User: The target is an ADF-H domain-containing protein: MSNVPIIAGTLQTDPRSGGQTKKSGVNPLPDISETWEKIRDNNNNEVDWLIAGYIGGSKTDIGVIKKGTGGLEAAAKELPDGEPIFGGCRLNKKGRFVKFYYCSENTSGMKKGRAAMHKNGVLNVMEGCDGEVKILPDMTEDDIEKIY
The starting design is a 93-residue minibinder: GLRTRRAALRLTRKYRRQLKKLKKAQASAKVLKKFFKKVVKAQRKFVKKNGIEPSDALQAAFAVADDDKDGGQSPQELQNMVAFALNQFALNL

Co-folded model of the target and the binder:
């Protein structure tokens, strides 16, 4: 775990992110790391989660499609049907950061496979996470307490 | 255990060699999709025979091979999908 590289990664075009994406062809846009820097700041009350997805019909460009407050439960209410998403959240009560990936059952096989191939390249932009969690549309606070 | 892992690696090496030949030959999307379906069929048979639960990632690769409705895949995307399936299969050991 490293606090310094996370902050530095949000202030630059990250060559490490570019190198990670070249093997899969995915292109995480800068707004993901910019938003993640804000989420990583425990004193920021404007955002504690983001959801990113494929932008403008692109098969490779991933950008922030939603963000907000209210933690993982609030993020779960924003999960789309039929489109893969990638995300991250600050767990304020636990002092932890998590990343997540969600793909509804209605998602086509090609979208599922493409997203699975891109997953690590996108999720690695959200540095400093304590782990990956399973997010579901009907998650409750009780479900979240069981994560950690 | 070890016998199963060695068999999975042999299968993976076999198909990696075939993929390399198809890349060198600049194989079409049709040829690569057919090869992808062949690879996934072998992987499914292997995990079933050996009582292995495929990971979410490997199941996603299987779903691509089953999807007949997504025309317009490029040869490069199909090459990447085959490589992904082979890597995820090896990781499932």
């Amino acid at each position: 775990m490293s606090n310094v590289p996370i902050i530095a990664g949000t202030l630059q075009t990250d060559p490490r992110s570019g190198g990670q994406t070249k093997k899969s062809g995915v292109n995480p846009l800068p707004d993901i790391s910019e938003t993640w820097e804000k989420i990583r700041d425990n004193n920021n009350n404007e955002v504690d989660w983001l959801i990113a997805g494929y932008i403008g019909g692109s098969k490779t460009d991933i950008g922030v499609i939603k963000k907000g407050t209210g933690g993982l439960e609030a993020a779960a209410k924003e999960l789309p049907d039929g489109e893969p998403i990638f995300g991250g959240c600050r767990l304020n009560k636990k002092g932890r950061f998590v990343k997540f990936y969600y793909c509804s059952e209605n998602t086509s096989g090609m979208k599922k496979g493409r997203a699975a191939m891109h997953k690590n390249g996108v999720l690695n932009v959200m540095e400093g996470c304590d782990g990956e969690v399973k997010i579901l549309p009907d998650m409750t606070e009780d479900d979240i307490e069981k994560i950690y | 255990g070890l016998r199963t892992r060695r068999a999975a690696l042999r299968l993976t090496r076999k198909y990696r060699r075939q993929l390399k030949k198809l890349k060198k030959a600049q194989a079409s999307a049709k040829v690569l999709k057919k090869f992808f379906k062949k690879v996934v069929k072998a992987q499914r048979k292997f995990v079933k025979k050996n009582g292995i639960e495929p990971s979410d990632a490997l199941q996603a690769a299987f779903a691509v091979a089953d999807d007949d409705k997504d025309g317009g895949q490029s040869p490069q995307e199909l090459q990447n999908m085959v490589a992904f399936a082979l890597n995820q299969f090896a990781l499932n050991l």
Where do they meet?

Advisor: Mainly along the target helix from G109 to M117. Binder V64, in helix 3, lies against target M110 and G113, while binder loop residues D67, D70 and Q73 gather around M110. From binder helix 4, E77 forms a salt bridge with target R114, and N80, M81 and F84 meet target M117. Every structure and outcome here is computed, and none is measured.

User: Each trial is compared with the reference, the best design so far. Assess whether A63W damages binding.

Advisor: It does; predicted binding suffers. Binder A63, in helix 3, only grazes target G109. With tryptophan, the binder cannot be placed reliably, perhaps because the large ring lacks room beside the target backbone.

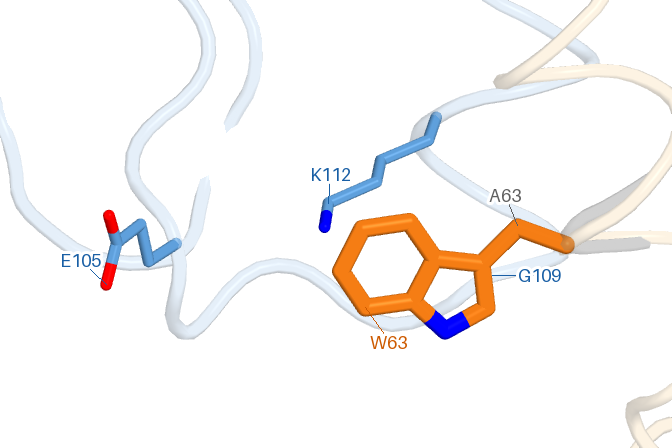
A63W overlaid on the reference pose, with the old side chain gray, the new one orange, and target E105, G109 and K112 blue. These views use one predicted model apiece and draw its polar contacts as dashes; the text follows the consensus of the predictions, so the two can differ.

User: Does V64I undermine what the reference already does well?

Advisor: Yes, it is predicted to undermine it badly. Valine rests against target M110 and G113, whereas isoleucine yields no dependable complex. Glycine lets a neighboring helix come close, so even one extra carbon may crowd this spot.

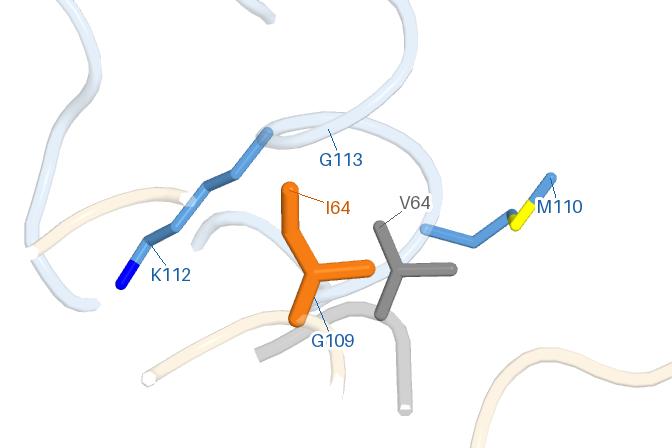
V64I beside target G109, M110, K112 and G113.

User: Suppose someone swaps in A63M. Is that an upgrade?

Advisor: No, a predicted downgrade. Alanine's light touch on target G109 gives way to an uncertain binding arrangement. Methionine is more flexible than tryptophan, but probably still too large.

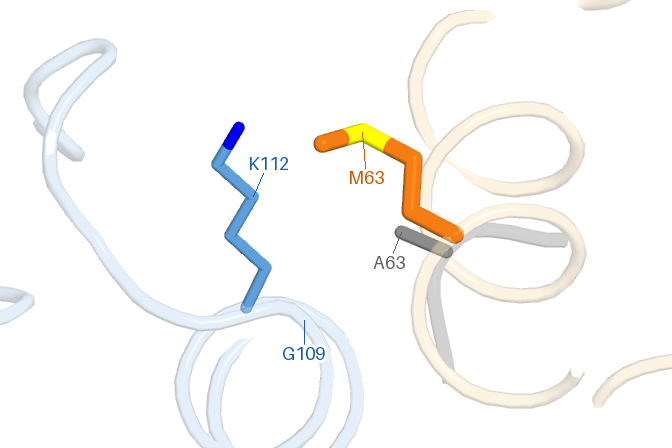
A63M overlaid on the reference pose, near target G109 and K112.

User: Is the F84A variant predicted to be the better binder?

Advisor: No, predicted far worse. Binder F84 covers target A116 and M117, and with alanine no convincing complex emerges. Removing the ring likely sacrifices important hydrophobic contact.

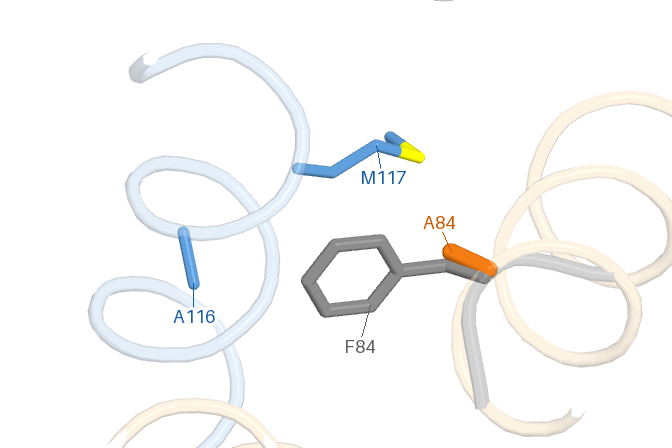
F84A overlaid on the reference pose, facing target A116 and M117.

User: Assess whether A63L damages binding.

Advisor: It does; predicted binding suffers severely. Where alanine brushes target G109, leucine leaves the binder's placement unresolved. Aromatic, flexible and branched replacements all lose here, which points to size as the problem.

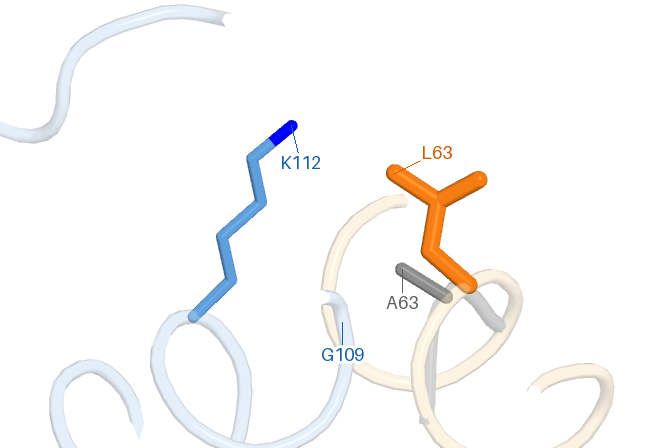
A63L overlaid on the reference pose, near target G109 and K112.

User: Does M81L undermine what the reference does well?

Advisor: No, it builds on it with a large predicted gain, and M81L joins the reference. In helix 4, methionine contacts target G113, R114 and M117. With leucine, the binder shifts and this position meets M110 and M117. The shorter, branched side chain may fit better between those two hydrophobic residues.

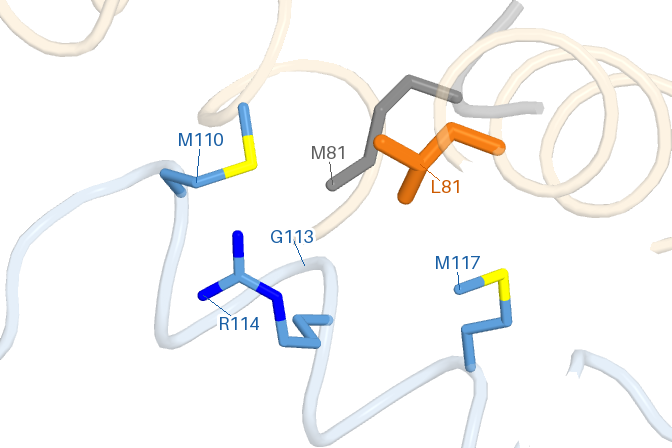
M81L with target M110, G113, R114 and M117.

User: Suppose someone swaps in A63Q. Is that an upgrade?

Advisor: No, a steep predicted downgrade. Binder A63 now sits directly against target G109, and glutamine gives no trustworthy pose. A polar replacement loses just as the hydrophobic ones do, again suggesting too little space.

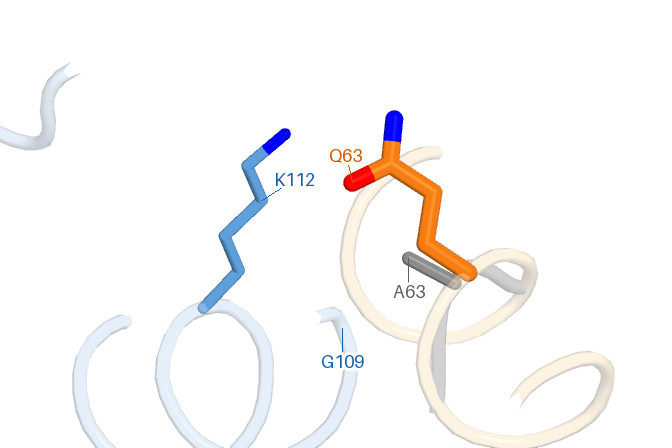
A63Q overlaid on the reference pose, near target G109 and K112.

User: Is the F84I variant predicted to be the better binder?

Advisor: No, predicted much worse. Phenylalanine lies over target A116 and M117, while isoleucine leaves the interface in doubt. Hydrophobicity alone seems insufficient, and the ring's reach or flat face may matter.

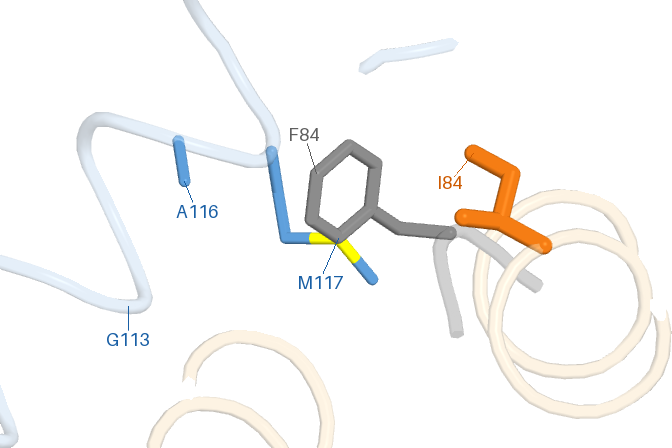
F84I with target G113, A116 and M117.

User: Assess whether D70E damages binding.

Advisor: It doesn't; predicted binding improves, and the reference becomes M81L/D70E. In the binder loop, aspartate touches target M110. Glutamate keeps that contact and adds a salt bridge to target R114, probably because its extra carbon carries the negative charge farther. That appears to outweigh binder L81 losing contact with M110.

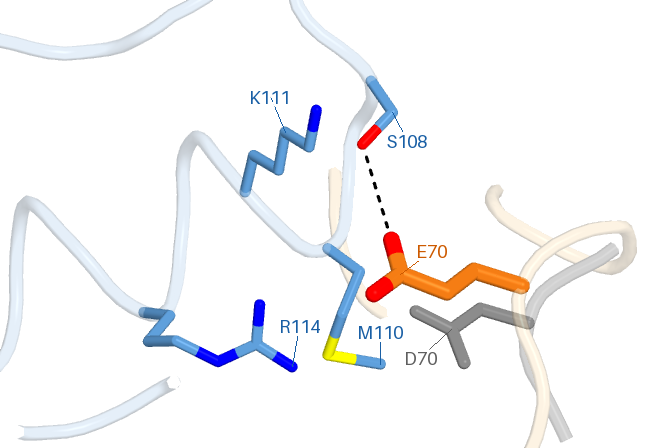
D70E with target S108, M110, K111 and R114.

User: Does L81A undermine what the reference does well?

Advisor: Yes, heavily, according to the prediction. Leucine still leans on target M117, but with alanine the binder finds no clear seat. A lone methyl group is probably too short to fill that hydrophobic space.

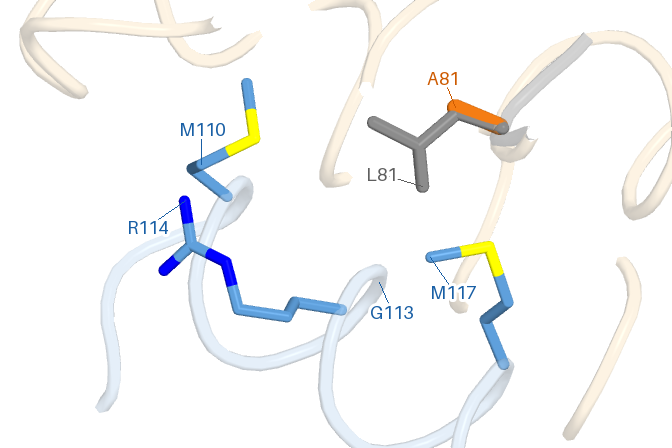
L81A overlaid on the reference pose, with target M110, G113, R114 and M117.

User: Suppose someone swaps in F84M. Is that an upgrade?

Advisor: No, a large predicted downgrade. The ring's contacts with target A116 and M117 give way to an unreliable pose. With alanine, isoleucine and methionine all falling short, this patch seems to need a broad, rigid surface.

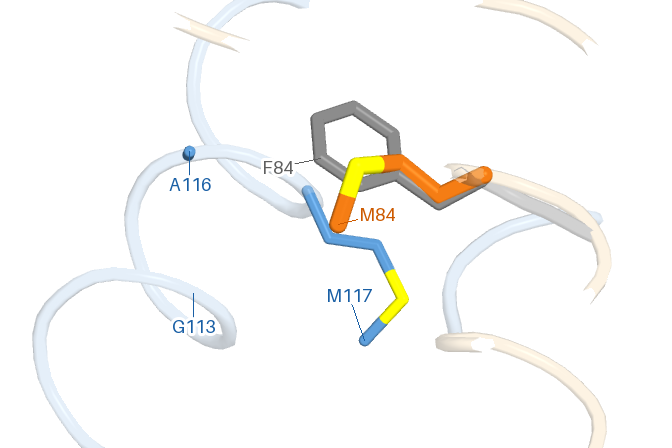
F84M overlaid on the reference pose, facing target G113, A116 and M117.

User: Is the V64A variant predicted to be the better binder?

Advisor: Yes, predicted better, making the reference M81L/D70E/V64A. Valine touches target M110 and G113. Alanine keeps M110, gives up G113, and forms a backbone-to-backbone hydrogen bond with target G109. Elsewhere, binder E70 gains a salt bridge to target K59, and binder L81 regains M110. A smaller side chain plausibly lets helix 3 settle closer, which also fits the loss with isoleucine.

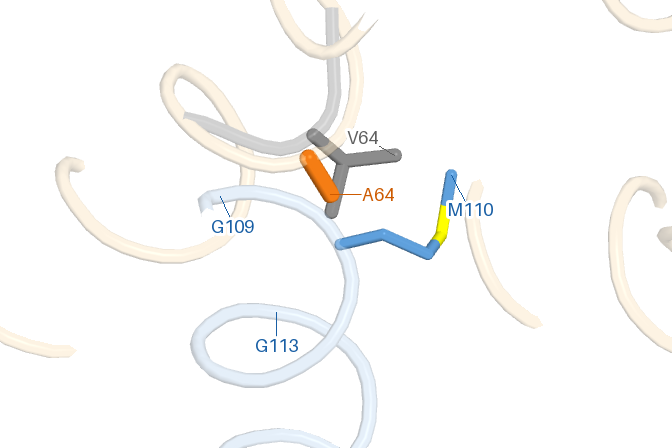
V64A, with the earlier binder overlaid on the new pose, beside target G109, M110 and G113.

User: Assess whether A60I damages binding.

Advisor: It does; predicted binding suffers greatly. Binder A60, in helix 3, contacts target K112. Isoleucine reaches target A116 as well, and binder L81 picks up target G113. However, the binder shifts: its A63 leaves target G109, and its A64 loses both the G109 hydrogen bond and the M110 contact. The added bulk seems to pry helix 3 out of a close fit that matters more than the new contacts.

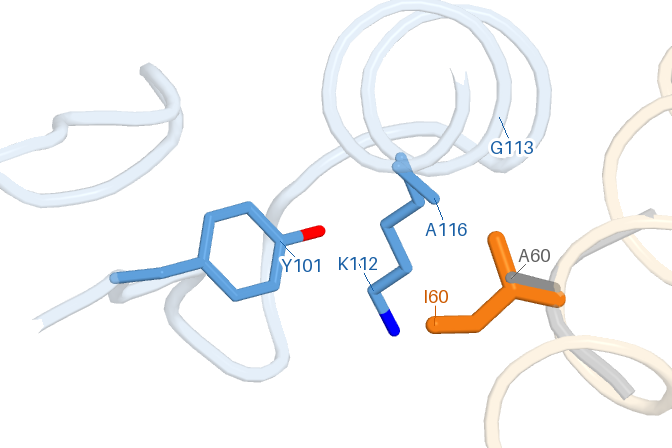
A60I, with the earlier binder overlaid on the new pose, beside target Y101, K112, G113 and A116.

User: Does T12I undermine what the reference does well?

Advisor: No, it is predicted to keep pace, and the reference retains T12. This position lies in binder helix 1, where neither threonine nor isoleucine makes lasting contact with the target, so the edit says little about the interface.

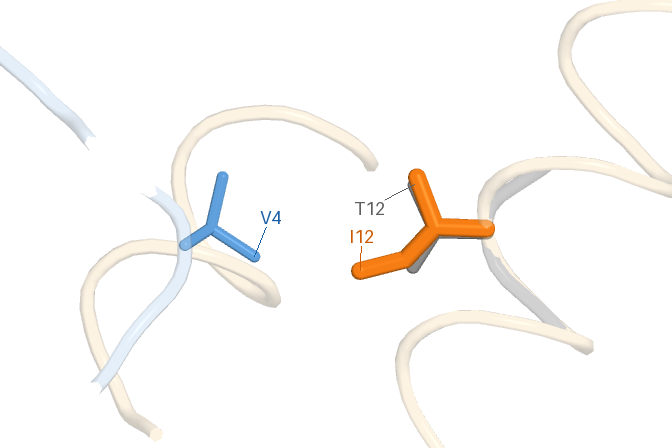
T12I, with the earlier binder overlaid on the new pose and target V4 shown.

User: Suppose someone swaps in Q73R. Is that an upgrade?

Advisor: No, a predicted downgrade. Both side chains touch target M110 from the binder loop, and binder E77 even gains contact with M110, so the contacts don't explain the loss. One possibility is that a positive charge sits poorly near target K59 and R114.

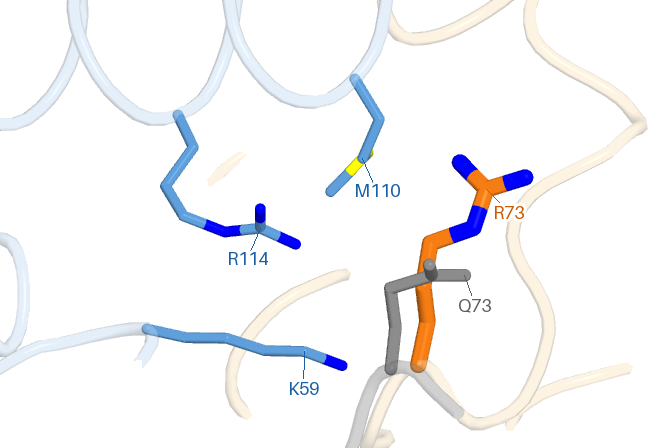
Q73R with target K59, M110 and R114.

User: Is the Q73V variant predicted to be the better binder?

Advisor: No, predicted comparable, so Q73 stays. Glutamine rests on target M110, whereas valine only skims it and target K59. Close packing here appears dispensable, and the tolerance for neutral valine is consistent with arginine's charge or length being its drawback.

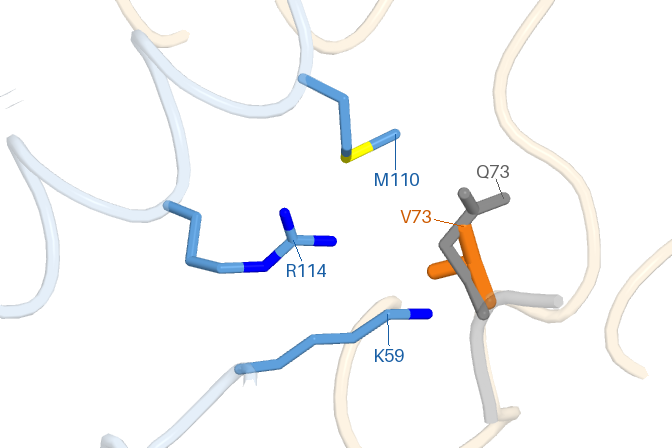
Q73V with target K59, M110 and R114.

User: Which design comes out best overall?

Advisor: V64A/D70E/M81L, which has a confidently modelled interface and is predicted to bind far better than the start.
Its sequence is: GLRTRRAALRLTRKYRRQLKKLKKAQASAKVLKKFFKKVVKAQRKFVKKNGIEPSDALQAAFAAADDDKEGGQSPQELQNLVAFALNQFALNL

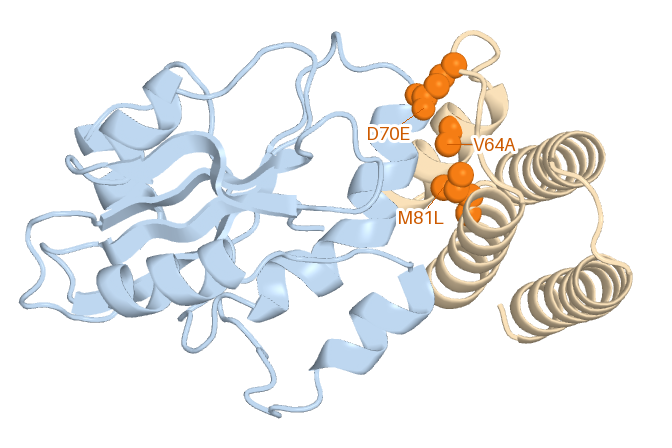
The whole final complex, with the target pale blue, the binder pale orange, and the V64A/D70E/M81L side chains as orange spheres.

User: What does this target want from a binder?

Advisor: The predictions favor close hydrophobic cover over target M110, A116 and M117. Among the residues tried, that means leucine at binder position 81, spanning both methionines, and phenylalanine at 84, over A116 and M117.

Along binder helix 3, they favor small side chains. Alanines at 60, 63 and 64 lie against the target stretch from G109 to K112 and appear to permit the backbone hydrogen bond to G109.

Polar contacts surround this core. Binder E70 pairs with target K59 and R114, and binder E77 also pairs with R114. Binder D67 hydrogen-bonds to the target backbone at G109 and M110, binder N80 to the backbone of target S24, and the backbone of binder G72 to target K59. Of these binder positions, only 70 is varied, so the value of the others is inferred from the structure alone.

The predictions disfavor added bulk at binder positions 60, 63 and 64, trimming 81 to alanine, giving up the ring at 84, and arginine at 73.